Client: A tyrosine on a loop near the N-terminus marks this site on my target, cytidine deaminase from Frankiaceae. My design is a 92-residue minibinder.

Target: MVSSAYVTEQIVQELKRLATEATEFAYAPYSNFQVGAALLTGDGRFYSGANVENRSYPMSLCAERAAIAKAVTESRADLEIVAVAVAESNRGPCAPCGGCRQVISEFARVGALLIYRDALGAFKQVPIEEALPDARAFLSEKAPLFSETPPISETPPS

Starting binder: GEREERIRQTVLRIFYRVAAAIERAPPERDLSAPAAIVERMKAGVRRFAPPDDRPAVVDLLMGLVRANFPPELAERIVARLRAAREEFAAEQ

Predicted structure:
Amino acid sequence: MVSSAYVTEQIVQELKRLATEATEFAYAPYSNFQVGAALLTGDGRFYSGANVENRSYPMSLCAERAAIAKAVTESRADLEIVAVAVAESNRGPCAPCGGCRQVISEFARVGALLIYRDALGAFKQVPIEEALPDARAFLSEKAPLFSETPPISETPPS
Amino acid sequence: GEREERIRQTVLRIFYRVAAAIERAPPERDLSAPAAIVERMKAGVRRFAPPDDRPAVVDLLMGLVRANFPPELAERIVARLRAAREEFAAEQ
Repeated sequence: MVSSAYVTEQIVQELKRLATEATEFAYAPYSNFQVGAALLTGDGRFYSGANVENRSYPMSLCAERAAIAKAVTESRADLEIVAVAVAESNRGPCAPCGGCRQVISEFARVGALLIYRDALGAFKQVPIEEALPDARAFLSEKAPLFSETPPISETPPS
Repeated sequence: GEREERIRQTVLRIFYRVAAAIERAPPERDLSAPAAIVERMKAGVRRFAPPDDRPAVVDLLMGLVRANFPPELAERIVARLRAAREEFAAEQ
């Protein structure tokens, strides 16, 4: 049923480690808020990325999206996300923002895990369906991707 | 170092793919038998690990098996992996 059930403690620890290490490569001269992210794909590969700030903050790239961009480029758009970890170099909470949760859900497998520090500084693991409840209906089948919304998929092949 | 990171990630990849294959197998295909698990792990080692890394990758796989499978099943898998480790070491 849900392959994310095999995201073992050892995989979670590796994702945390990769996300933490990626913070060292962040370009965050304006906020000094260095964020790193790591993800595990459905074929068992790890990818990481770090945030890239811009003076015009809307033009900034979050760490999660940087990792996803790398994974898509290397997987040639067959990306399935099993788990994503996010960390920051300062001692604060670092949950994926709503926009990043939406982008993650585009590629997420049913039960994909988000791993991040909550408001108390403790890492938690949250299934994507709980972090973005409306996405639950889309993730349960995996066949329709969010980028292929109903208007695009309104001509089913059979 | 960088080599140790690649070995760790290779080990995790192999373990994850085997575990996922067991979970997704249709009921008539039992992939949970120790021999089937070991054959999939050996195939993963050959596919994803350079020859020089293979004994170390198998050593770490044995640790993951002990950590994540019931003890009786884990020891049956580990026993077979020890033989595979010797095979890979001899190929160097």

Consultant: The structures and binding effects we discuss all come from computation, not measurement. Each candidate is compared with the reference, meaning the best design so far.

Client: Would swapping the starting binder for the A19->M candidate improve binding?

Consultant: Yes, a predicted improvement, so it becomes the reference. Alanine and methionine, here on the binder's first helix, both lie against target Y6, and binder A20 now meets that ring too. The longer, flexible methionine may cover it better.

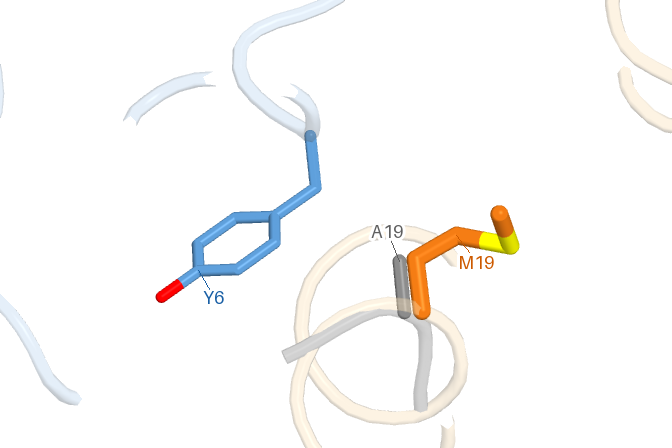
A19->M beside target Y6, with the old side chain gray, the new one orange and target residues blue. Dashes in these pictures mark polar contacts in a single prediction; only those that persist from model to model count as bonds in the text.

Client: Is it true that E23->P would leave binding unaffected?

Consultant: No, predicted binding drops sharply. Binder E23 rests on target Y6, and with proline no reliable bound arrangement emerges. Proline lacks a backbone NH and may distort the first helix.

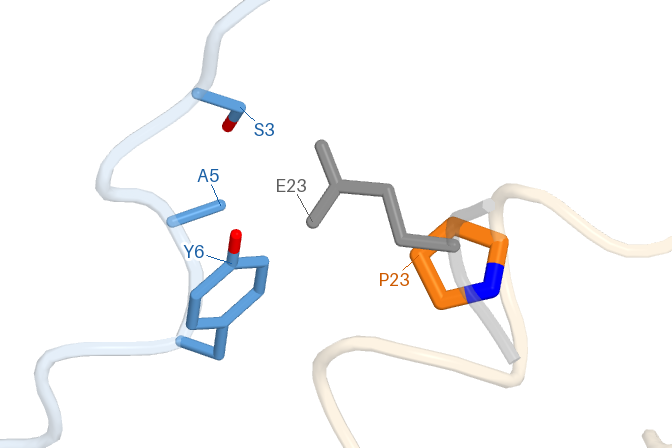
E23->P overlaid on the reference pose, near target S3, A5 and Y6.

Client: I'm deciding whether to order R8->A. Does it bind better or worse?

Consultant: Much worse, as modelled, with no convincing placement. Binder R8 lies against target E14 and R17, forming a salt bridge with E14. Losing that probably outweighs any relief from repulsion between the arginines.

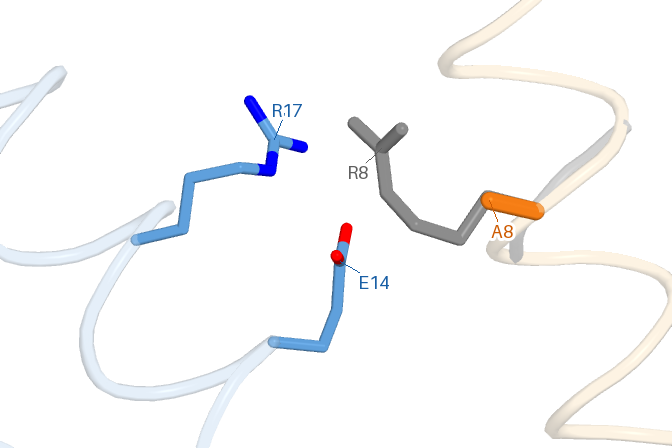
R8->A overlaid on the reference pose, near target E14 and R17.

Client: True or false: a candidate with Y16->A and L64->F binds about as well as the reference.

Consultant: False; it is predicted to bind far worse, and its position is uncertain. Binder Y16 nestles among target Y6, I11, L40 and G44, while L64, on the binder's third helix, meets target Q10. Alanine could leave a hollow and phenylalanine could crowd, but their effects cannot be separated.

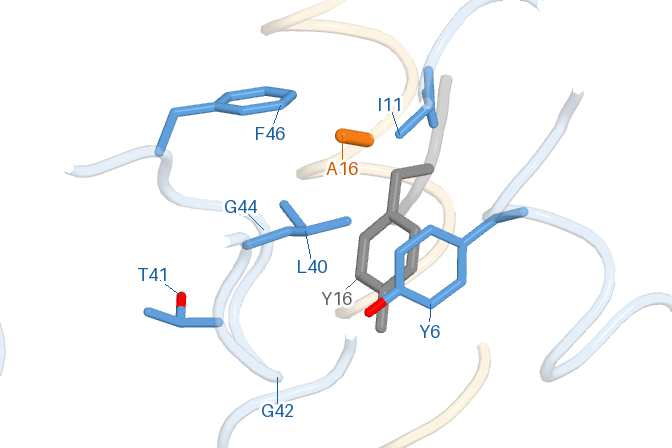
Y16->A among target residues including Y6, I11, L40 and G44.

Client: Would switching to R17->A in the binder be an improvement?

Consultant: No, a large predicted setback, with no dependable complex. This arginine hydrogen-bonds to the backbone of target D43. Alanine's side chain cannot, which may release the hold on that loop.

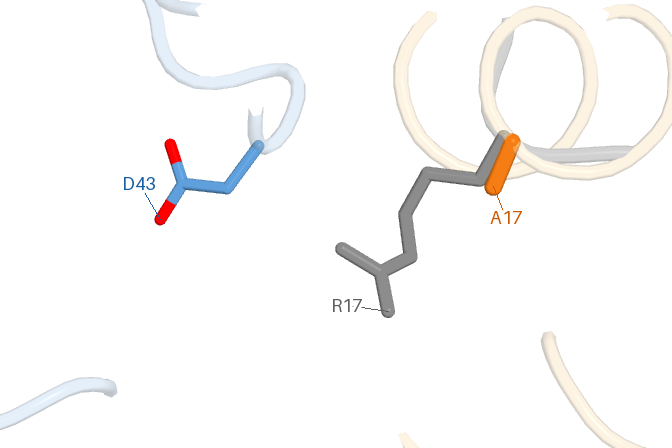
Binder R17->A beside target D43.

Client: Would Q9->A leave binding as it is?

Consultant: No, computed binding falls steeply, and the docking is unresolved. Binder Q9 hydrogen-bonds to target E14 and leans on F46. Alanine has no polar group and probably lacks the reach.

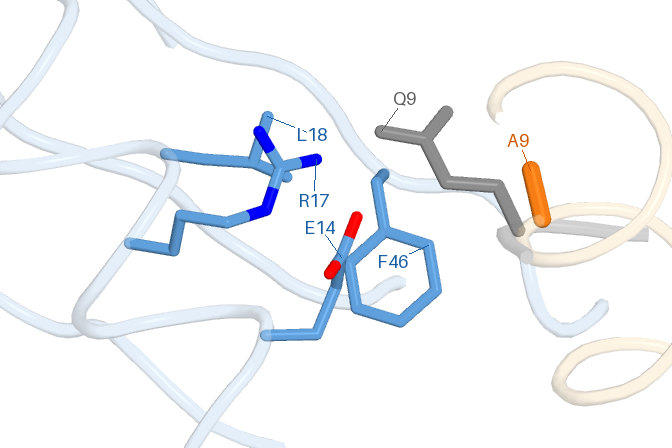
Q9->A near target E14, R17, L18 and F46.

Client: Suppose I order E23->P together with A43->Q. Better or worse?

Consultant: Far worse in the prediction, again without a trustworthy pose. Binder A43, on the second helix, has no lasting target contact. Replacing E23 with proline beside target Y6 is damaging alone, so it probably suffices here, and glutamine brings no evident rescue.

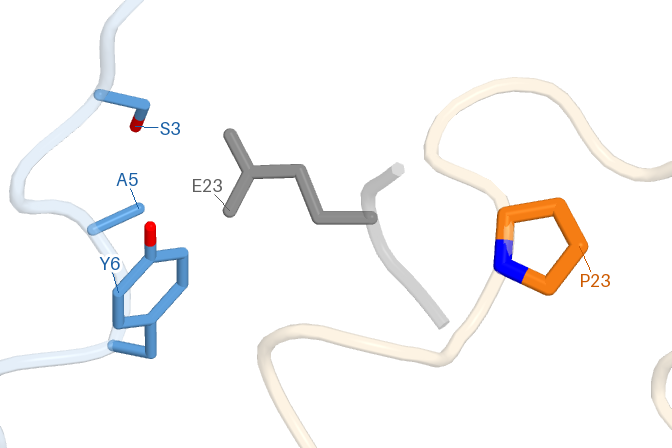
E23->P from the paired changes, overlaid on the reference pose near target S3, A5 and Y6.

Client: My claim is that A20->V and the reference bind about equally. True or false?

Consultant: False; this candidate is predicted to bind better and becomes the reference. Alanine touches target Y6, whereas valine reaches target V2, perhaps burying more nonpolar surface. Binder E5 also no longer sits near the like-charged target E14.

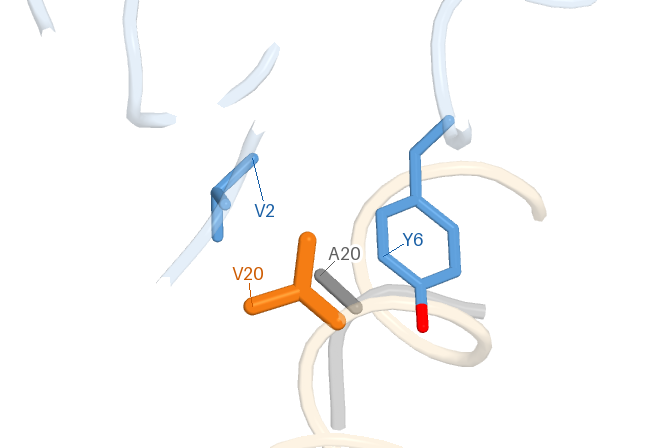
A20->V beside target V2 and Y6.

Client: Would replacing the reference with Y16->L help?

Consultant: No, a major setback in the model. Tyrosine contacts target V2, Y6, I11, L40 and G44; leucine keeps no steady partner. The binder shifts, and its R17 loses the hydrogen bond to target D43. Hydrophobicity alone seems insufficient here.

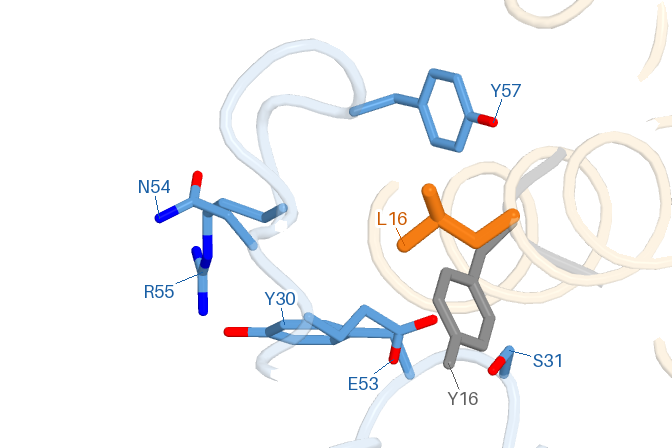
Y16->L with the binders overlaid, near target residues including Y30, R55 and Y57.

Client: Is it true that F15->H makes no difference?

Consultant: No, predicted binding rises, and we carry it forward. Phenylalanine sits against target T8, which histidine only grazes. A smaller, more polar ring may suit this edge, though the contacts don't establish why.

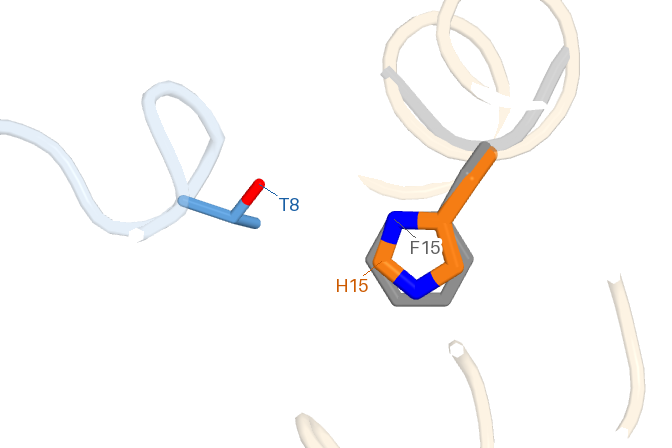
F15->H with the binders overlaid, beside target T8.

Client: I'm considering ordering V11->A with E28->D. Does that bind better or worse?

Consultant: Better, by prediction, so both join the reference. Binder position 11 is in the first helix and 28 is in a loop. Neither steadily touches the target before or after, so the contacts don't explain the gain, and neither change alone earns the credit.

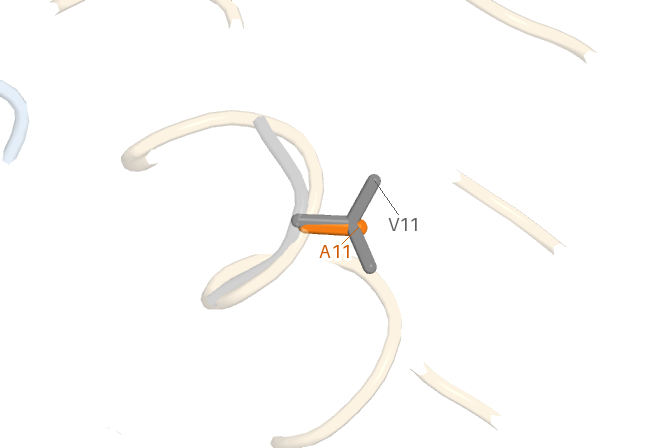
V11->A, with no target residue near enough to draw.

Client: True or false: Y16->I binds about as well as this reference.

Consultant: False; expected binding is far weaker. Tyrosine fits against target Y6, I11, L40 and the G42 to G44 stretch, hydrogen-bonding to the G42 backbone. Isoleucine instead meets target Y30, R55 and Y57 in a different pose. Its branched chain presumably cannot replace the flat ring and hydroxyl.

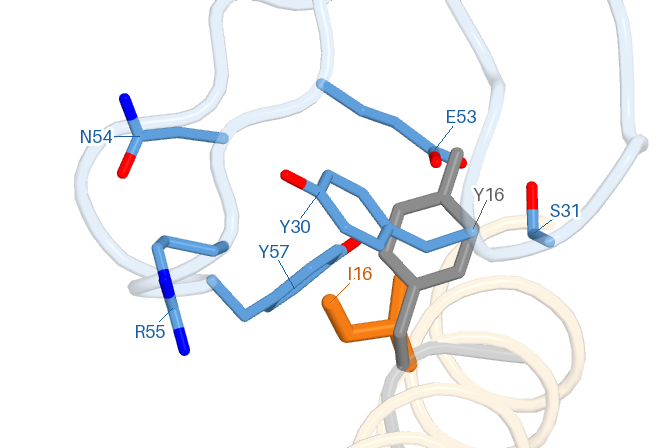
Y16->I with the binders overlaid, near target residues including Y30, R55 and Y57.

Client: Would swapping in Y16->R improve matters?

Consultant: No, a severe computed setback, with no credible placement. Arginine offers length and hydrogen bonds, but would probably put a charge beside the nonpolar target I11 and L40, where tyrosine sits.

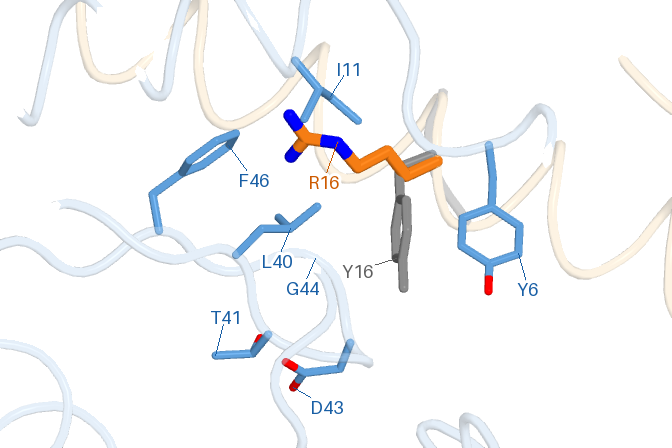
Y16->R overlaid on the reference pose, near target residues including Y6, I11 and L40.

Client: Would R8->Y with V20->F leave binding unaffected?

Consultant: No, predicted binding drops greatly, leaving the pose in doubt. Tyrosine cannot keep R8's salt bridge to target E14. Binder V20 now lies against target Y6 and F146, where phenylalanine may be too bulky. Either or both could be responsible.

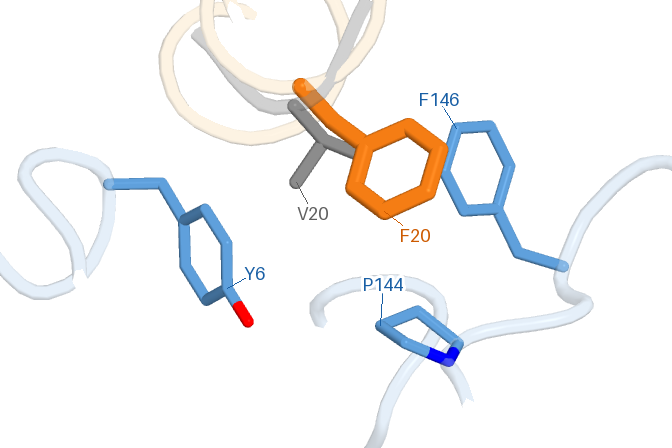
V20->F overlaid on the reference pose, near target Y6, P144 and F146.

Client: If I order R13->N, should I expect better or worse binding?

Consultant: Expect much worse. Binder R13 forms a salt bridge and a backbone hydrogen bond with target D43, and lies along G44 and R45. Asparagine bonds to the D43 and G44 backbones but loses the salt bridge. The binder shifts, its R17 leaving target F146 and its M19 leaving target A5. Charge and reach both seem to matter.

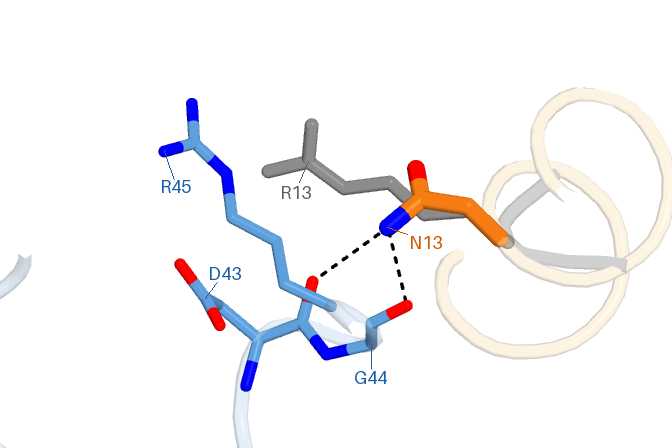
R13->N beside target D43, G44 and R45.

Client: Which candidate comes out best overall?

Consultant: The one carrying V11->A, F15->H, A19->M, A20->V and E28->D. It is predicted to bind far better than the start, with a confidently modelled interface.

Its sequence: GEREERIRQTALRIHYRVMVAIERAPPDRDLSAPAAIVERMKAGVRRFAPPDDRPAVVDLLMGLVRANFPPELAERIVARLRAAREEFAAEQ

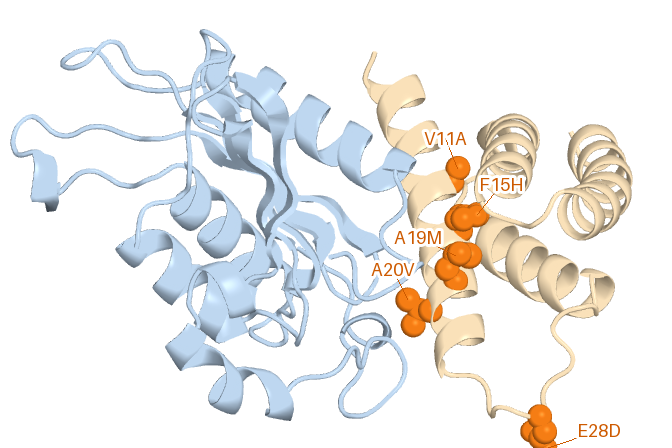
The final complex, with the target pale blue, the binder pale orange and side chains that differ from the start as orange spheres.

Client: So what does this target want from a binder?

Consultant: The predictions favor an interface carried by the binder's first helix. They favor tyrosine at 16, against target Y6, I11 and L40; arginine at 8 and glutamine at 9 for target E14; and arginines at 13 and 17 for the target's D43 loop. Near target Y6, they prefer the nonpolar methionine at 19 and valine at 20 to alanine, while histidine suits 15. Binder E5, L12, L64 and N68 also make contact, but no candidate isolates their roles.

They argue against proline at 23, leucine, isoleucine or arginine at 16, and shortening the polar side chains that reach target E14 and D43.